Engineer: How does a binder grip exposed hydrophobic side chains on a helix while also satisfying the charges around them and the polar groups of a nearby loop? That is the problem at this site on a bacterial methylated-DNA-[protein]-cysteine S-methyltransferase DNA binding domain-containing protein.

The target is: MRFRRAVWALVRGIPAGRVVTYGQIAALLGHERAARAVGQAMKRCPSGVPWHRVVNARGGISRRANVGNMLTQRILLQQEGVRVRGGIAALSRHRWDGPRGSRLPRRTPRCASD

The starting 70-residue minibinder is: NFPPPNPNRREVRTIVRALLSYARRVFAAGASARERAEIRAIVRELLARRRLLSGRDYRRLRALLRRASQ

Predicted starting complex, target first:
Amino acid sequence: MRFRRAVWALVRGIPAGRVVTYGQIAALLGHERAARAVGQAMKRCPSGVPWHRVVNARGGISRRANVGNMLTQRILLQQEGVRVRGGIAALSRHRWDGPRGSRLPRRTPRCASD
Amino acid sequence: NFPPPNPNRREVRTIVRALLSYARRVFAAGASARERAEIRAIVRELLARRRLLSGRDYRRLRALLRRASQ
């Protein structure tokens, strides 16, 4: 679908060493309340999409339900220089603001997504 | 969250390299039972995708599984 392809295209643009939240992706695509739908799109991401660079609102990298996937995401992020403590990526250091100063209201802390 | 549903050979190789580097550091520091279990879980997932592994990476993962199981 068009939305899923837009999510994957945006995620492909995340530089190594940077992370984004599900809500941030939703807002960058003009769908501020669609963080859950971004999560669903990421479950179906094709190969080559840097899924490990997408985290939850607190910078959390994975859920308890799959320990192997949690460690894999942590390892990949750490290899790229992302600080991860207790399963939380440091958003203050590593957040990507989107492609080329996106015109969306990314600079305000009041993003309602996540 | 979620794993990639269908990693390609290049992505698997990247994960293997990252895992081997992580395991080296963890064993050097006296790997805990939790860290050993985490390593075993990833190794088993990678071995299940053996068609995406080089012979060298397959052997390294087998050796890592043995070490993480001690």

Analyst: The structures here are computed, so every effect on binding is a prediction rather than a measurement. Each variant mutates the parent sequence, meaning the best binder so far.

Engineer: Glu45, in the binder's second helix, only grazes target Asn66. Does p.Glu45Met bind less well than the starting design?

Analyst: No, it is predicted to bind better, and it becomes the parent sequence. Met45 rests against target Gly68, whose lack of a side chain probably leaves room for a nonpolar partner.

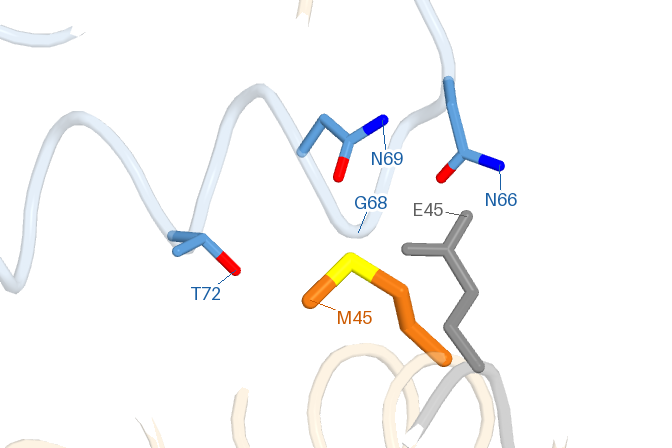
Here p.Glu45Met appears near target Asn66 and Gly68, with the old side chain gray, the new one orange and target residues blue. Throughout, dashed lines are the polar contacts of just the one model drawn; only those that persist from model to model count as bonds in the text.

Engineer: Ser21, in the binder's first helix, has no stable target contact. With p.Ser21Pro, does the binder hold on any differently?

Analyst: Yes, far better in the model, so we keep it. Pro21 makes no lasting contact either, but binder Leu19 and Ile42 now meet target Ile75 and Thr72, respectively, and binder Tyr22 recovers its starting hydrogen bond to target Arg74. Proline may bend the helix into a better fit.

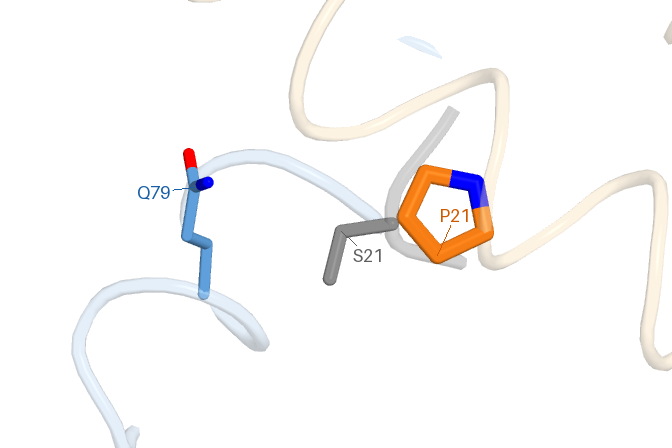
The mutation p.Ser21Pro is shown with target Gln79.

Engineer: Binder loop residue Pro4 lies against target Cys45, Pro46, Ser47 and Trp51, while binder Met45 covers target Gly68. Tighter or looser after p.Pro4Leu + p.Met45His?

Analyst: Far looser, by prediction. Leu4 retains only target Trp51, His45 skims target Asn66 and Asn69, and binder Glu11 and Tyr22 lose hydrogen bonds. Either mutation could be responsible.

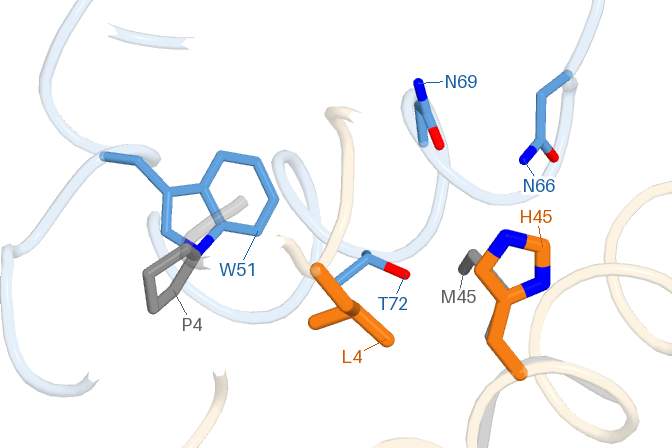
With the old binder overlaid on the new pose, p.Pro4Leu + p.Met45His appears beside target Trp51, Asn66 and Asn69.

Engineer: Binder loop residue Pro5 brushes target Lys43 and Cys45. Does p.Pro5Glu bind less well than the parent sequence?

Analyst: Yes, predicted binding is weaker. Glu5 just grazes target Cys45, so contacts explain little.

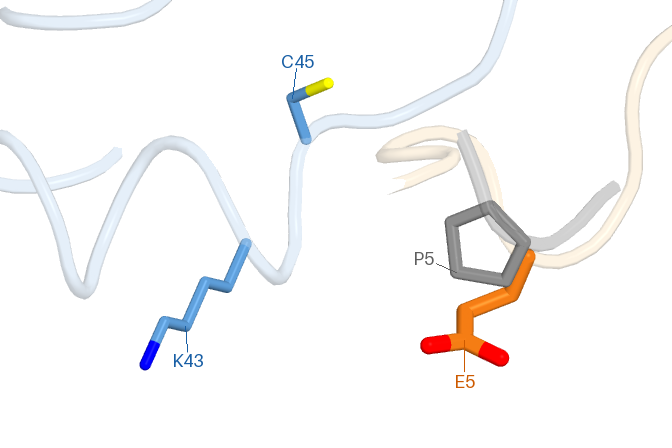
Target Lys43 and Cys45 accompany p.Pro5Glu.

Engineer: Binder loop residue Asn8 skims target Ser47 and Gly48, and first-helix Ile15 sits against target Thr72 and Leu76. Does p.Asn8His + p.Ile15Leu change the hold?

Analyst: Yes, the predicted hold is far worse. The binder cannot be placed reliably, so there are no trustworthy contacts to implicate either mutation.

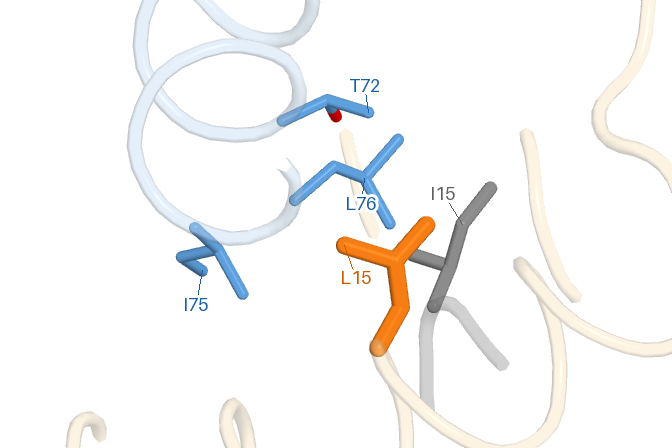
The p.Ile15Leu mutation is shown with target Thr72, Ile75 and Leu76.

Engineer: Take binder Ile15 again, on target Thr72 and Leu76, with its helix neighbor Arg17, which brushes target Gln79. Tighter or looser after p.Ile15Thr + p.Arg17Lys?

Analyst: Much looser, as modelled. Lys17 stays peripheral and Thr15 hardly reaches the target, although binder Ala18 gains contact with target Gln79. Small, polar threonine plausibly covers the hydrophobic patch poorly, but its effect isn't isolated.

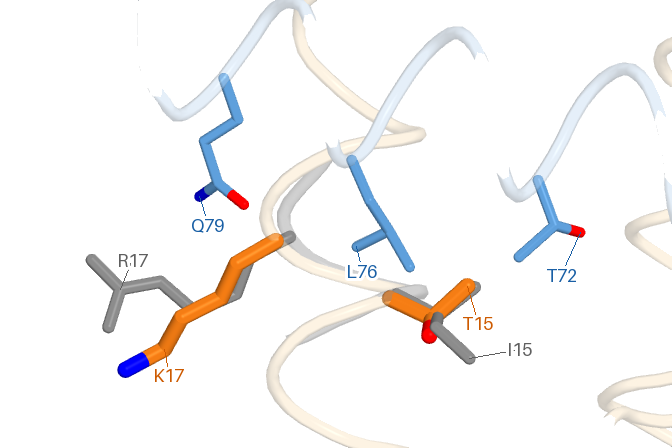
This view shows p.Ile15Thr + p.Arg17Lys with target Thr72, Leu76 and Gln79.

Engineer: Thr14, in the binder's first helix, lightly touches target Leu76 and Gln79. Does p.Thr14Arg bind less well?

Analyst: No, about as well in the prediction, and the parent sequence stays. On the target, Arg14 contacts Leu76, hydrogen-bonds to Gln79 and forms a salt bridge with Glu80. Repulsion from nearby target Arg53 may offset those gains.

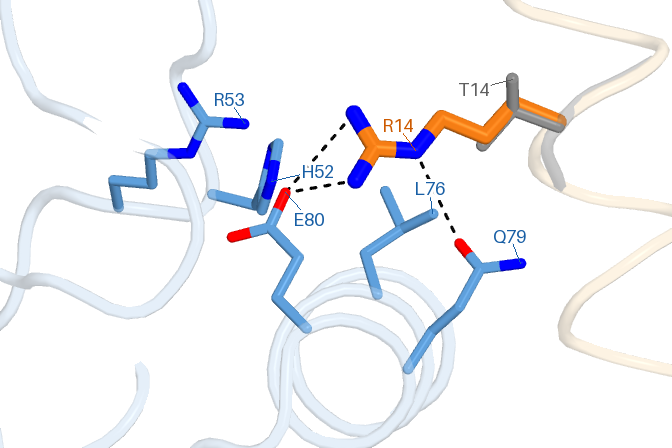
Target Arg53, Leu76, Gln79 and Glu80 surround p.Thr14Arg.

Engineer: Binder Pro5 grazes target Lys43 and Cys45, and second-helix Ile42 meets target Gly68 and Thr72. If we swap in p.Pro5Glu + p.Ile42Leu, does the hold change?

Analyst: Yes, the computed hold improves, and both carry forward. Glu5 has no stable contact, while Leu42 lies against target Leu71 and Thr72. Since Glu5 alone fares worse, leucine probably supplies the gain, its shape better suiting that surface.

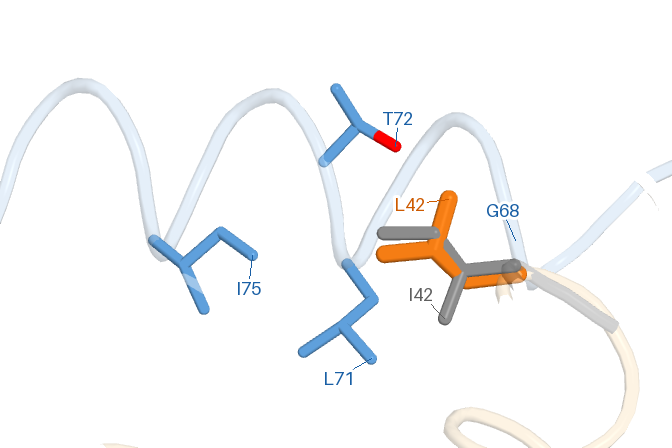
The p.Ile42Leu mutation appears with target Gly68, Leu71 and Thr72.

Engineer: The binder's terminal Asn1 skims target residues including Met42, Lys43 and Asn69, and its Thr14 still brushes target Leu76 and Gln79. Tighter or looser after p.Asn1Gln + p.Thr14Arg?

Analyst: Neither, really, in the model, so neither is kept. Gln1 makes only glancing contacts, and Arg14 again pairs with target Glu80 near the like charge of target Arg53.

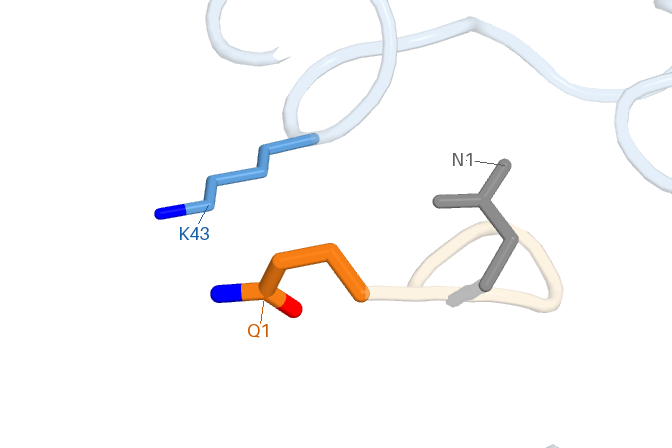
With the old binder overlaid on the new pose, p.Asn1Gln appears near target Lys43.

Engineer: Binder Glu11, in the first helix, touches target Ser47 and hydrogen-bonds to the backbone of target Gly48. Second-helix Ile39 grazes target Leu71. Does p.Glu11Arg + p.Ile39Val bind less well?

Analyst: Yes, far less well by prediction. Arg11 bonds to target His52 instead, binder Pro4 leaves target Pro46, and Val39 remains marginal. Losing a carboxylate that can accept a backbone hydrogen bond may matter, though valine could contribute.

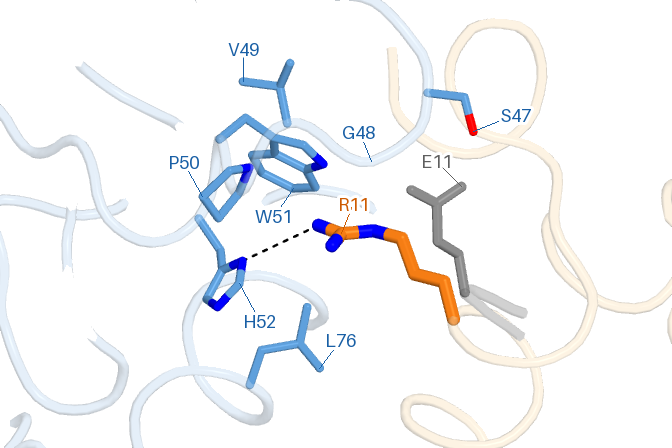
Target Ser47, Gly48 and His52 are drawn around p.Glu11Arg.

Engineer: Binder Pro4 rests on target Pro46, Ser47 and Trp51, while binder Thr14 hardly reaches target Leu76 and Gln79. Does p.Pro4Met + p.Thr14Arg hold on differently?

Analyst: Yes, it is expected to hold better, and both join the parent sequence. Arg14 makes its earlier contacts. Met4 touches only lightly, but the backbones of binder Asn1 and Pro3 gain hydrogen bonds to target Asn69 and Cys45, respectively, and binder Glu5 gains a salt bridge to target Arg44. Since earlier Arg14 variants are neutral, replacing proline may let the loop resettle, perhaps with arginine's help.

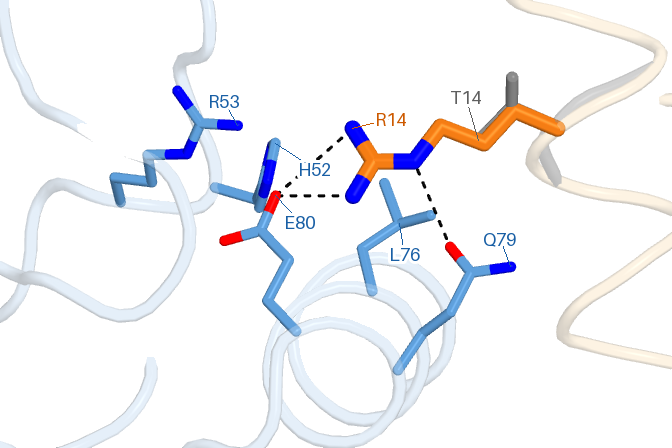
Here p.Thr14Arg is shown with target Arg53, Leu76, Gln79 and Glu80.

Engineer: Ala18, in the binder's first helix, nestles against target Ile75 and Gln79. Tighter or looser after p.Ala18Gly?

Analyst: Predicted binding is about level, so alanine stays. Gly18 only brushes those residues, and binder Ile15 and Tyr22 lose some packing. A new backbone hydrogen bond from binder Arg14 to target Gln79 may compensate.

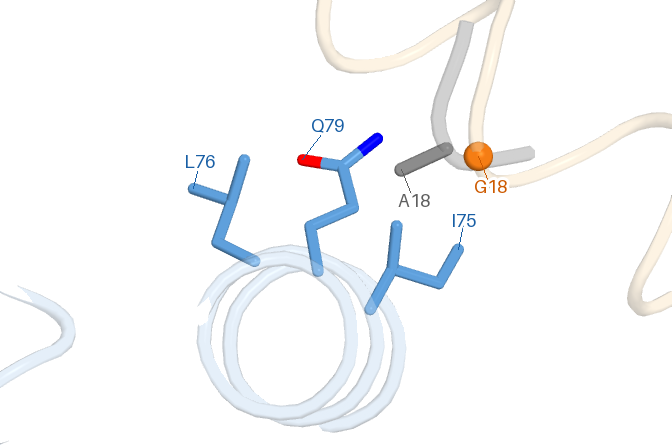
Target Ile75, Leu76 and Gln79 accompany p.Ala18Gly.

Engineer: Further along, binder Tyr22 covers target Leu71 and Ile75 and hydrogen-bonds to target Arg74. Does p.Tyr22Ile bind less well?

Analyst: Yes, less well in the model. Ile22 keeps only target Ile75, presumably because it lacks both the ring's reach and the hydroxyl.

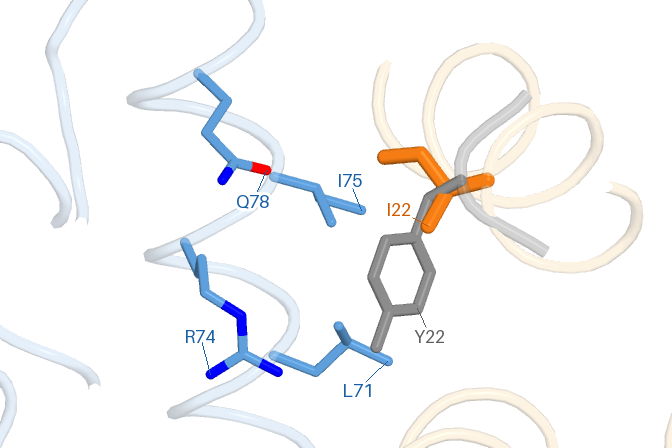
The mutation p.Tyr22Ile appears beside target Leu71, Arg74 and Ile75.

Engineer: Binder Pro3 touches target Trp51 and Asn69, binder Glu5 pairs with target Arg44, and both bond backbone to backbone with target Cys45. Does p.Pro3Leu + p.Glu5Pro alter the hold?

Analyst: Yes, the modelled grip weakens. Both new residues merely skim the target, and binder Glu11 loses a hydrogen bond to target Ser47. Pro5 has neither a charge nor a backbone NH, which may explain some of this, but Leu3 could also unsettle the loop.

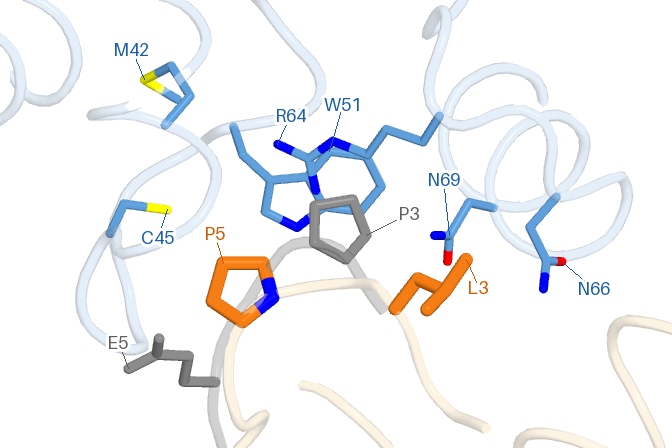
With the old binder overlaid on the new pose, p.Pro3Leu + p.Glu5Pro appears near target Cys45, Trp51 and Asn69.

Engineer: Binder Ile39 still just grazes target Leu71. Tighter or looser after p.Ile39Trp?

Analyst: Far looser, the prediction says. Trp39 reaches target Leu71 and Ile75, and other contacts appear, but binder Arg14 and Ile15 lose their packing against target Leu76, and Arg14 its bond to target Gln79. The bulky ring may lever the first helix out of position.

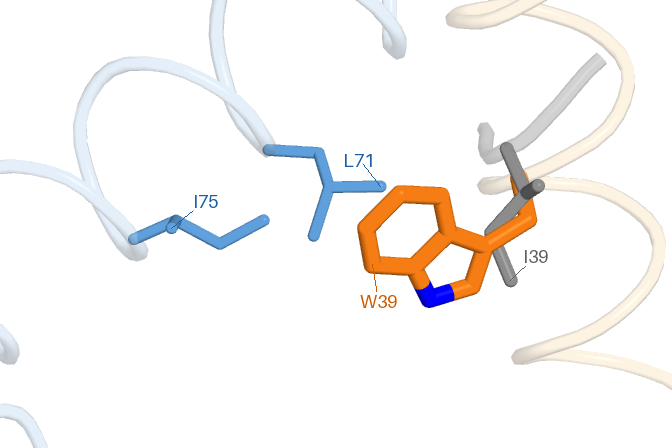
Target Leu71 and Ile75 are shown with p.Ile39Trp.

Engineer: Binder Leu19, in the first helix, meets target Ile75, and binder Leu42 meets target Leu71 and Thr72. Does p.Leu19Val + p.Leu42Pro bind less well?

Analyst: Yes, computed binding is weaker. Val19 scarcely reaches the target, Pro42 keeps only target Leu71, and binder Glu5, Arg14 and Ile15 lose contacts. Shorter side chains or a distorted second helix could be responsible.

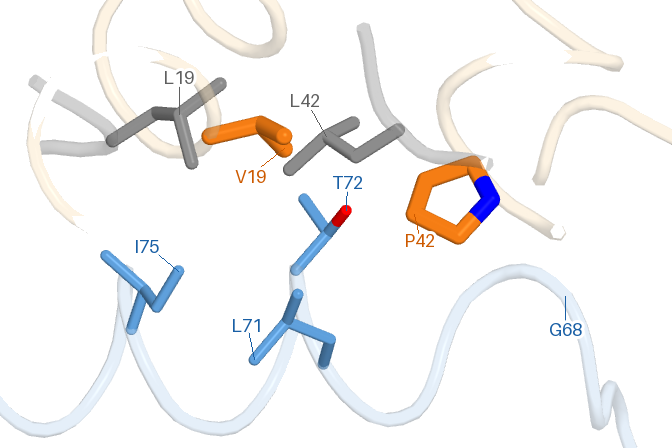
This view shows p.Leu19Val + p.Leu42Pro with target Leu71, Thr72 and Ile75.

Engineer: Which design comes out best?

Analyst: The one carrying p.Pro4Met + p.Pro5Glu + p.Thr14Arg + p.Ser21Pro + p.Ile42Leu + p.Glu45Met. It is predicted to bind far better than the start, with a confidently modelled interface.

Its sequence is: NFPMENPNRREVRRIVRALLPYARRVFAAGASARERAEIRALVRMLLARRRLLSGRDYRRLRALLRRASQ

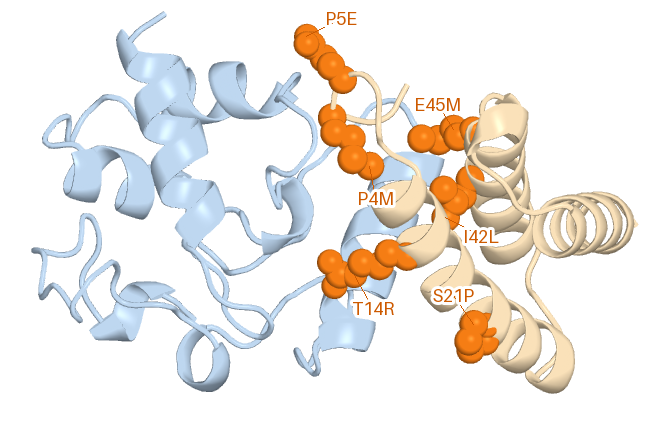
The final complex shows the target in pale blue and the binder in pale orange, with side chains that differ from the start as orange spheres.

Engineer: So what does this target want from a binder?

Analyst: The predictions favor well-fitted nonpolar side chains along the target helix from Gly68 to Leu76, supplied by binder Ile15, Leu19, Leu42 and Met45, with Tyr22 offering both a ring and a hydroxyl. Binder Pro21 seems to help indirectly.

Around that patch, the favored design pairs binder Glu11 with target Ser47 and Gly48, and binder Glu38 with target Arg74. Its loop meets the backbone of target Cys45 through positions 3 and 5. Binder Glu5 and Arg14 form salt bridges with target Arg44 and Glu80, though neither mutation helps alone.

The predictions argue against tryptophan at binder position 39 and isoleucine at 22. Less certainly, because the mutations come paired, they also discourage a small polar residue at 15, a positive charge at 11 and proline at 42.